A surface that mixes oily and charged side chains poses a chemical problem: a binder must shield the nonpolar groups from water without burying charges that have no partner. The target here, a cyclic nucleotide-binding domain-containing protein from Rhodospirillales, presented such a surface to a 68-residue helical minibinder. All structures and binding outcomes below came from prediction, and none was measured.

Target sequence: MAKPVMNRKIIPANSVIFHEGDVGNKAYLLKSGKVRITTTKEGEVVLLTTVMPNQLFGELALLDGSPRSATAIALEQCEVVIVRPEDIERQLDGVDEFMRYWVTYLTQRIKDLSKRVEQ

Starting binder sequence: MNAEEAEVMENIWLTLAQRSESVLRLKRERQGGTRAFARFAVMAREAIRRSYANAERYRRIREERERQ

The two are predicted to dock like this:
């Protein structure tokens, strides 16, 4: 068996990868399959997006340590590469102050958009 | 850095660029034509440009490692 460079995981179809509100410390790069991202607004489940292969998801929890802002559900069997906080931190240590500000701003803006229905 | 590590970093920056583009688009739809939006758009476009540049850097590393 070839040893993977980074941790890989197979997620069964219809499995919840993480729930909104969970404390998480990992992001995922989708290599195959399809993942649904949903949130709850006013008691209703709302589709935010569908993650396709070669897209990252769950990155907000890595960027600022906040609880999961959405639920991620595998729509079919998925293969993912697990991305650890230290992978992100290394990249952010190498960017200038403007990009660090922008990443922080973007993270907060996305969380605010997820909560707009509450007003 | 090996090819898989470079691929992950490439996609981190691509994702950040794409999310930045989404925020810019939404803000334009709501506040386009204002001076506040014009100033925001300058920052957003620069952030997007830098994000894609970072992604490109890692793409080249990935491709180089894949040839070896």
């Amino acid at each position: 068996m070839a040893k993977p460079v980074m941790n890989r995981k197979i997620i069964p179809a219809n499995s919840v990868i993480f729930h909104e509100g969970d404390v998480g410390n990992k992001a995922y790069l989708l290599k195959s399959g399809k993942v649904r991202i949903t949130t709850t607004k006013e008691g209703e489940v709302v589709l935010l997006t569908t993650v396709m292969p070669n897209q990252l998801f769950g990155e907000l929890a890595l960027l600022d340590g906040s609880p999961r802002s959405a639920t991620a559900i595998a729509l079919e069997q998925c293969e993912v590469v697990i991305v650890r906080p230290e992978d992100i931190e290394r990249q952010l240590d190498g960017v200038d102050e403007f990009m660090r500000y922008w990443v922080t701003y973007l993270t907060q803006r996305i969380k605010d958009l997820s909560k707009r229905v509450e007003q | 850095m090996n090819a898989e590590e470079a691929e992950v970093m490439e996609n981190i920056w691509l994702t950040l660029a794409q999310r930045s583009e989404s925020v810019l688009r939404l803000k334009r739809e709501r506040q386009g034509g204002t001076r506040a939006f014009a100033r925001f758009a300058v920052m957003a476009r620069e952030a997007i440009r830098r994000s894609y540049a970072n992604a490109e850097r890692y793409r080249r590393i990935r491709e180089e490692r894949e040839r070896q």

In the starting model, the binder's first helix ran across the target from Met6 to Leu113, and its second helix lay against target Phe98 and Trp102. Each mutant was made from, and compared with, the best design at that point, called the parent. Mutations always refer to the binder.

## Mutant 1: Ala47Leu

Our calculations indicated that Ala47Leu disfavored complex formation with the target. Ala47, in the binder's second helix, had rested against the rings of target Phe98 and Trp102. The mutant gave no reliable pose and was discarded. A methyl group may already have filled this space, leaving too little room for leucine.

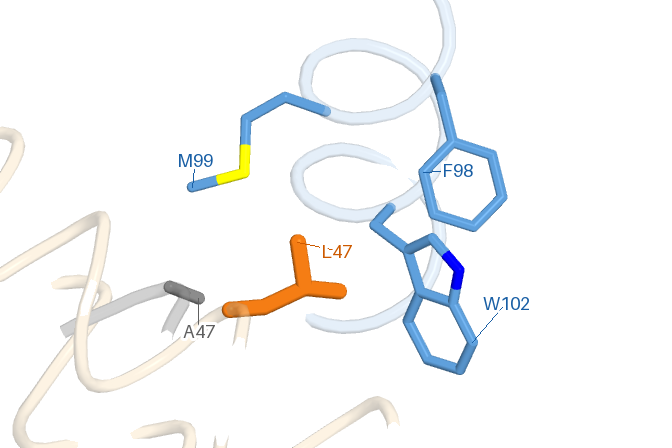
Ala47Leu beside target Phe98, Met99 and Trp102, with the old side chain in gray, the new one in orange and target residues in blue. Throughout, dashed lines are the polar contacts of just the one model drawn; the text follows the consensus of the predictions, so the two can differ.

## Mutant 2: Glu4Trp/Trp13Tyr/Ala47Leu

Computationally, the binder carrying Glu4Trp/Trp13Tyr/Ala47Leu bound far less favorably than the parent. Glu4 had formed a salt bridge with target Arg8 and a hydrogen bond to the backbone of target Met6, while Trp13 had covered target Val95 and Met99. No dependable complex emerged, and the parent was kept. The drop exceeded that of Ala47Leu alone, suggesting a further cost from the lost charge, the smaller and more polar ring at position 13, or both.

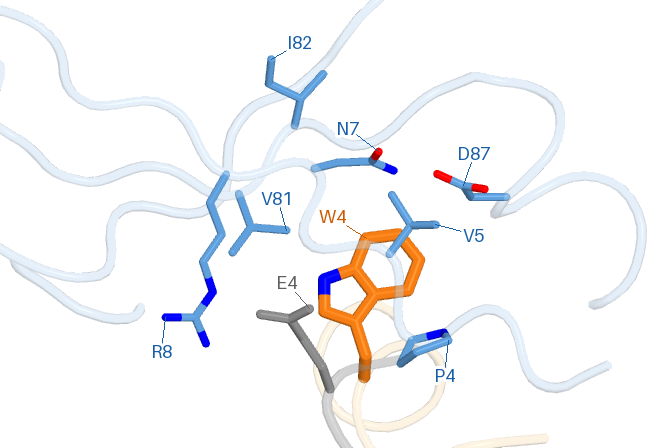
Glu4Trp with nearby target residues, including Val5, Arg8 and Val81.

## Mutant 3: Arg19Lys/Arg50Leu/Ser51Val

With Arg19Lys/Arg50Leu/Ser51Val, the predicted association seemed to deteriorate. Arg19 had paired with target Glu59 and lain along target Leu106 and Ile110. Arg50 had similarly paired with target Asp96 while touching target Phe98 and Met99, which Ser51 only grazed. The mutations shortened one cationic side chain and removed the other's charge, but the pose was too uncertain to apportion blame. None was retained.

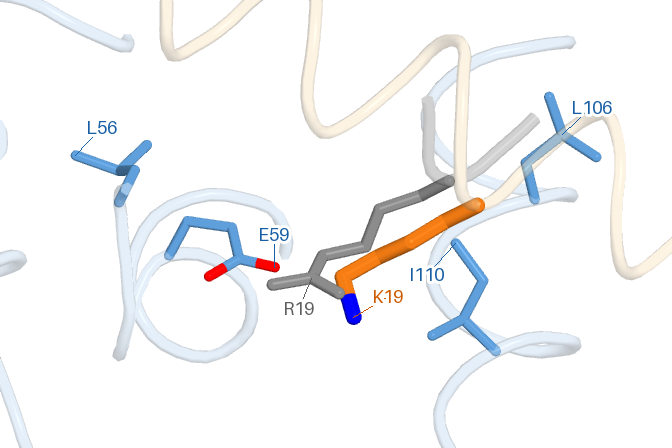
Arg19Lys among target Leu56, Glu59, Leu106 and Ile110.

## Mutant 4: Ile12Phe

In our reading of the models, Ile12Phe was a gain for binding. Ile12, in the binder's first helix, had touched target Leu56 and Ile88. Phenylalanine kept both and reached target Leu63 and Leu92, suggesting that the ring filled a hydrophobic hollow more completely. Binder Leu16 also gained contact with target Val103 and Leu106, and binder Met43 with target Phe98. This mutant became the parent.

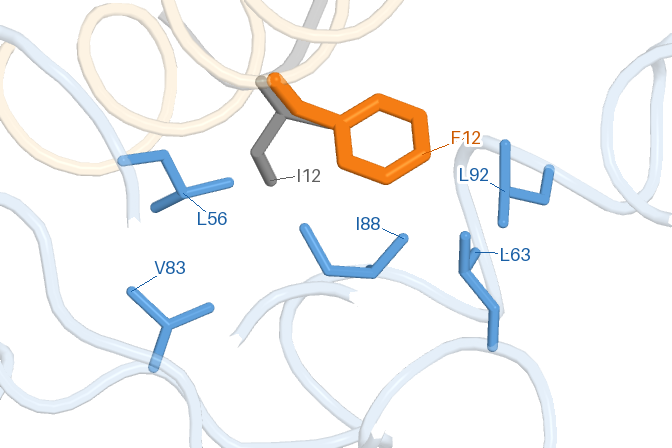
Ile12Phe among target Leu56, Leu63, Val83, Ile88 and Leu92.

## Mutant 5: Glu46Gln

Relative to the parent, Glu46Gln made the computed interaction neither stronger nor weaker. Both side chains leaned on target Phe98 from the binder's second helix. That contact probably relied on the methylene groups they share, with the charge contributing little. Glu46 was retained.

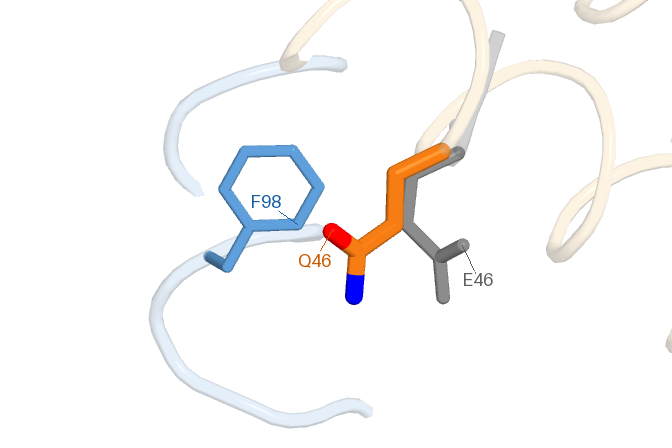
Glu46Gln next to target Phe98.

## Mutant 6: Val23Leu

Following Val23Leu, the binder was expected to hold the target more tightly. In the parent, this first-helix valine had contacted only target Leu106, whereas leucine also reached target Arg109. The extra length plausibly improved packing, and leucine generally suits a helix better than β-branched valine. The mutation was carried forward.

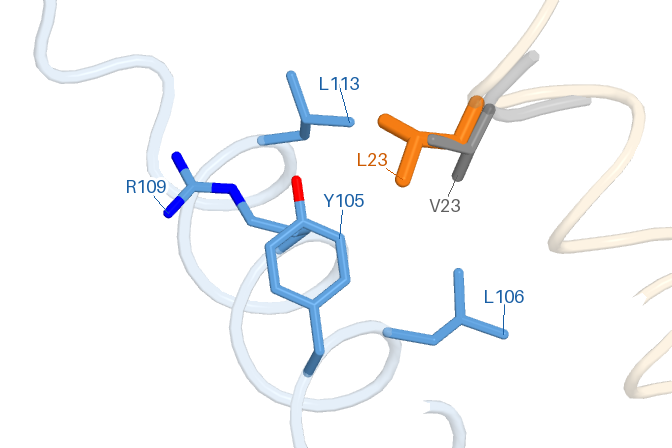
Val23Leu facing target Tyr105, Leu106, Arg109 and Leu113.

## Mutant 7: Val8Ala/Phe12Tyr/Ala47Thr

Our calculations indicated that Val8Ala/Phe12Tyr/Ala47Thr strongly disfavored complex formation. All three positions had made nonpolar contacts: Val8 with target Met6 and Val83, Phe12 with target Leu56, Leu63 and Leu92, and Ala47 with target Phe98, Met99 and Trp102. The mutant could not be placed with confidence and was dropped. Trimming one side chain and bringing hydroxyl groups into two oily sites could each have hurt, but their effects were not separated.

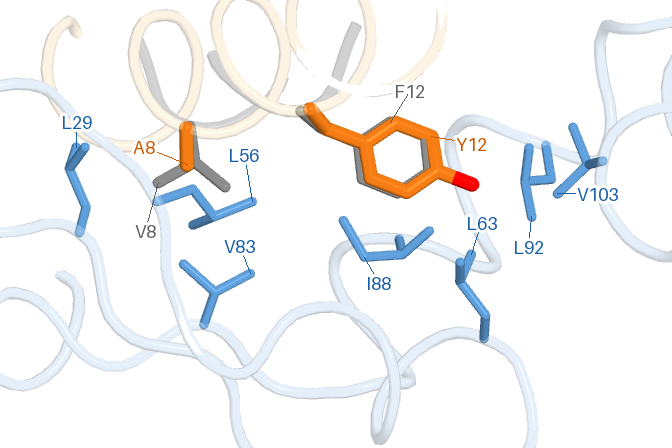
Phe12Tyr and Val8Ala near target Leu29, Leu56, Leu63, Val83 and Leu92.

## Mutant 8: Arg19Leu

Computationally, the binder carrying Arg19Leu bound unfavorably compared with the parent. Arginine had formed a salt bridge with target Glu59 and touched target Ile110. Leucine contacted the same residues but could not pair with the carboxylate. In this pose, it apparently gave up an ionic interaction without finding new packing, and the parent was kept.

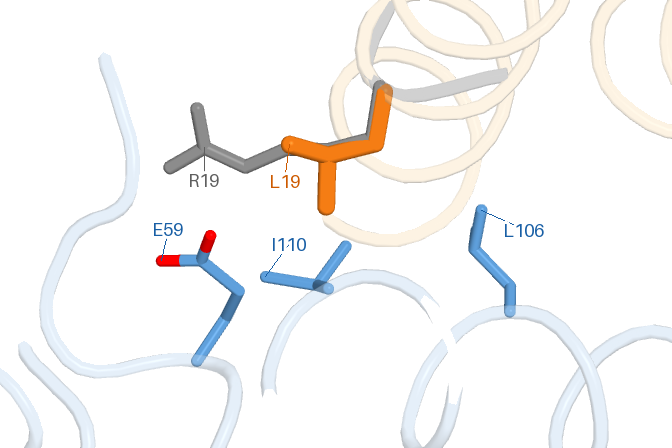
Arg19Leu beside target Glu59, Leu106 and Ile110.

## Mutant 9: Leu23Pro

With Leu23Pro, the modelled association seemed to deteriorate sharply. Leucine had lain against target Leu106 and Arg109, but proline merely brushed the former, and binder Leu26 lost its contact with target Leu113. Proline lacks a backbone NH, so it probably distorted the helix as well as shortening the side chain. Leu23 stayed.

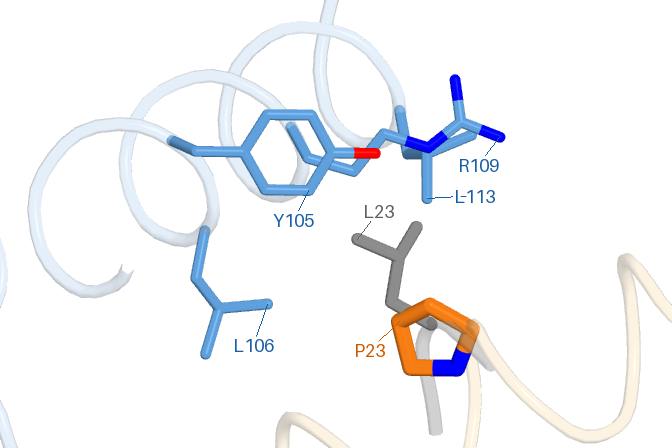
Leu23Pro opposite target Tyr105, Leu106, Arg109 and Leu113.

## Mutant 10: Asn2Leu

As we read the prediction, Asn2Leu was of no consequence for binding. Asn2, in the loop at the binder's N-terminus, had scarcely reached target Val5, and leucine settled against target Pro4. A contact between two probably flexible chain ends appeared to be worth little, and the mutation was not adopted.

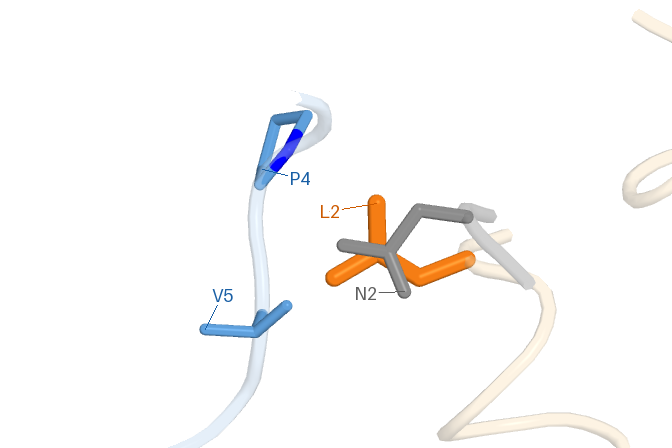
Asn2Leu near target Pro4 and Val5.

## Mutant 11: Glu5Gln/Arg30Lys/Arg50Lys

Relative to the parent, Glu5Gln/Arg30Lys/Arg50Lys left the predicted interaction about as strong as before. Position 5 only skimmed target Met6 with either side chain, and Lys30 lost the faint contact that arginine had made with target Glu118. Lys50 no longer touched target Phe98 but preserved the salt bridge to target Asp96 and the packing on target Met99, suggesting that either cation could serve there. The parent was unchanged.

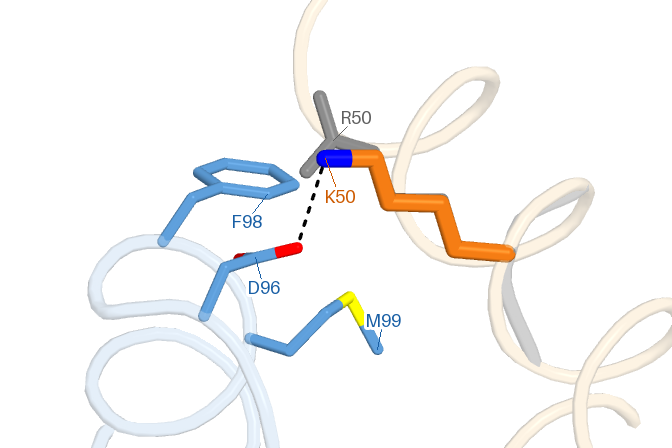
Arg50Lys with target Asp96, Phe98 and Met99.

## Mutant 12: Thr15Ile

Following Thr15Ile, the binder was expected to bind about as tightly as the parent. Threonine had touched target Glu59, and isoleucine added target Leu56. Binder Asn11 also reached target Leu56 and hydrogen-bonded to the backbone of target Asn54. However, binder Phe12 lost target Leu56 and binder Glu4 lost target Val81. Gains and losses seemingly cancelled, and Thr15 remained.

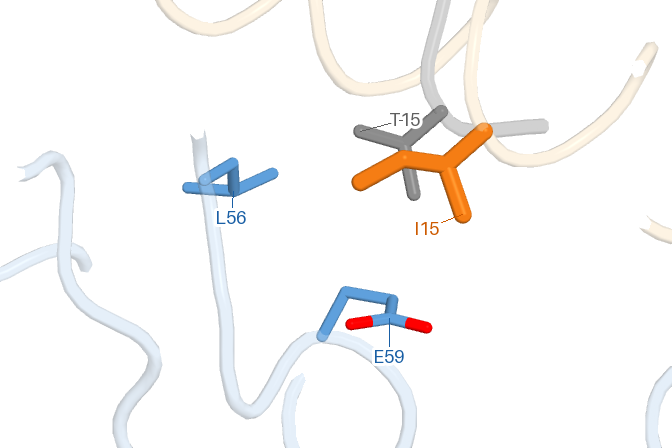
Thr15Ile beside target Leu56 and Glu59.

## Mutant 13: Glu5Tyr

Our calculations indicated that Glu5Tyr favored complex formation. Glutamate, near the start of the first helix, had hardly touched target Val5 and Met6. Tyrosine packed against target Met6 and Asp87 and hydrogen-bonded to target Arg90. Since glutamine here had belonged to a neutral mutant, the ring and its reach seemed more important than removal of the charge.

Other contacts rearranged as well. Binder Trp13 gained a hydrogen bond to target Gln91, binder Phe12 exchanged target Leu92 for Gln91, and binder Leu23 met target Tyr105, while binder Met1 and Met9 lost some packing. This mutant became the parent.

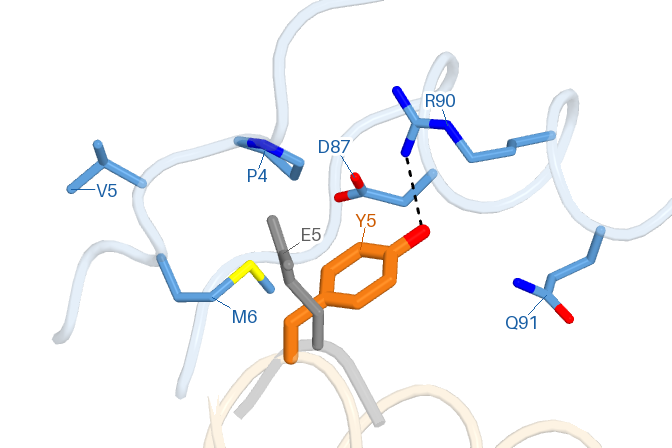
Glu5Tyr with target Met6, Asp87, Arg90 and Gln91.

## Mutant 14: Arg19Leu

Computationally, Arg19Leu on the Tyr5-containing parent bound less favorably than that parent. Leucine preserved arginine's packing on target Leu106 and Ile110 but lost the salt bridge to target Glu59. As in mutant 8, nothing appeared to compensate for the missing ion pair, and Arg19 was kept.

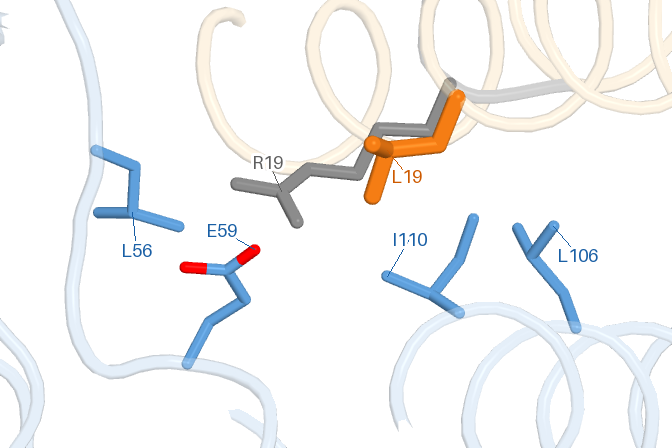
Arg19Leu near target Leu56, Glu59, Leu106 and Ile110.

## Mutant 15: Glu4Pro/Val8Gln/Ser20Lys

With Glu4Pro/Val8Gln/Ser20Lys, the computed association seemed to weaken greatly. Glu4 had paired with target Arg8, Val8 had nestled among target Met6, Val81 and Val83, and Ser20 had hydrogen-bonded to target Trp102. No trustworthy pose was obtained, and the mutant was set aside. The lost ion pair, a polar amide in a nonpolar patch and a long cation crowding the indole were all possible causes.

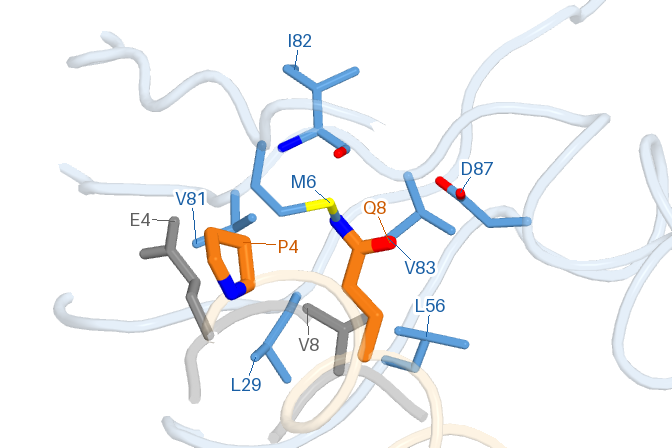
Val8Gln and Glu4Pro, laid onto the parent's pose, near target Met6, Val81 and Val83.

## Mutant 16: Met9Lys

By our reading of the models, Met9Lys was a loss for binding. Both side chains packed on target Gln91, so the direct contact did not explain the result. Binder Tyr5 lost its hydrogen bond to target Arg90, perhaps disturbed by the new charge one helical turn away, and binder Leu23 lost target Tyr105. Binder Leu16 gained packing on target Val103 and Leu106, apparently too little to compensate. Met9 was retained.

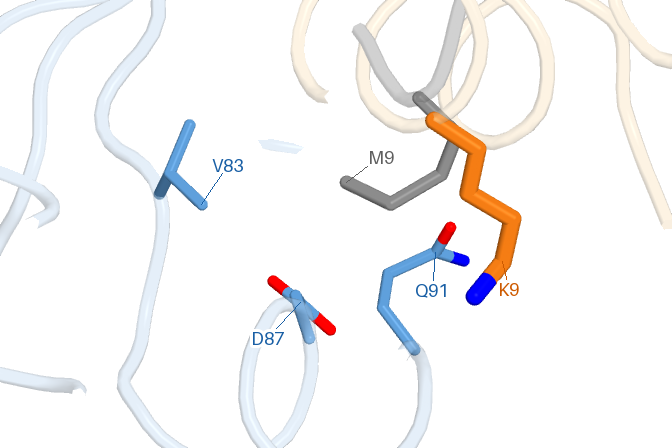
Met9Lys beside target Val83, Asp87 and Gln91.

## Mutant 17: Asn11Asp/Arg19Leu/Ser20Thr

Relative to the parent, Asn11Asp/Arg19Leu/Ser20Thr made the predicted interaction stronger, and the binder shifted on the target. Asn11 had only packed on target Leu29, whereas aspartate added salt bridges to target Arg8 and Lys31. Leu19 gave up the ion pair with target Glu59 but lay against that residue and target Leu56, Leu63, Ile88 and Leu106. Thr20 preserved serine's hydrogen bond and packing with target Trp102.

Binder Glu7 replaced Glu4 as a partner of target Arg8, Glu4 lost its packing, and binder Phe12 gained target Arg90 and Leu92. Arg19Leu alone had twice been unfavorable, so the shift may have given leucine a hydrophobic seat it previously lacked. No single mutation could be credited, and all three were kept.

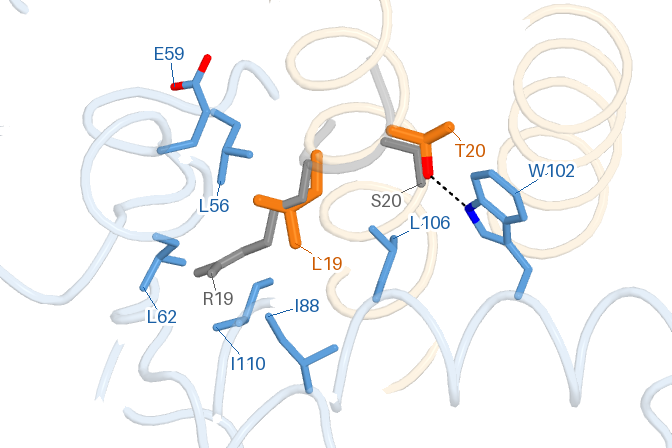
Arg19Leu and Ser20Thr, with the old binder laid onto the new pose, near target Leu56, Glu59, Ile88, Trp102 and Leu106.

## The final design

Mutant 17 was the best design overall, combining Glu5Tyr/Asn11Asp/Ile12Phe/Arg19Leu/Ser20Thr/Val23Leu. It was predicted to bind far better than the starting binder, with a confidently modelled interface.

Final binder sequence: MNAEYAEVMEDFWLTLAQLTESLLRLKRERQGGTRAFARFAVMAREAIRRSYANAERYRRIREERERQ

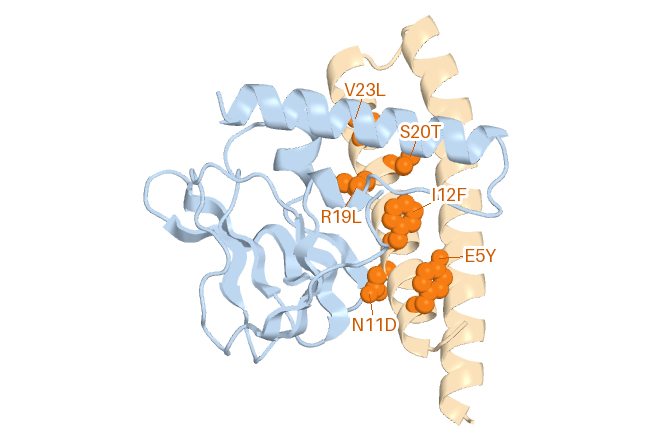
The whole final complex, with the target in pale blue, the binder in pale orange and side chains that differ from the start as orange spheres.

## What the predictions favored

The predictions favored a hydrophobic face on the binder's first helix, formed by Phe12, Trp13, Leu16, Leu19 and Leu23, over target Leu56, Leu63, Ile88, Leu92, Met99, Val103 and Leu106. Larger nonpolar side chains helped at positions 12 and 23. Tyrosine helped at position 5, although after the shift it touched only target Pro4. Target Phe98 and Trp102 were best met by a small residue at binder position 47, with serine or threonine at position 20 hydrogen-bonding to the tryptophan.

Around this core, the models favored complementary charges: binder Glu7 and Asp11 against the basic patch of target Arg8 and Lys31, and arginine or lysine at position 50 against target Asp96. Position 19 depended on context. Arginine was preferred in the original pose, and leucine only alongside Asp11 and Thr20, where binder Ser22 hydrogen-bonded to target Glu59.

The predictions argued against proline at position 23, leucine at 47 and lysine at 9. Less certainly, because they were tested only in combination, they also argued against smaller or more polar side chains at positions 8, 12 and 13, and against lysine at 20.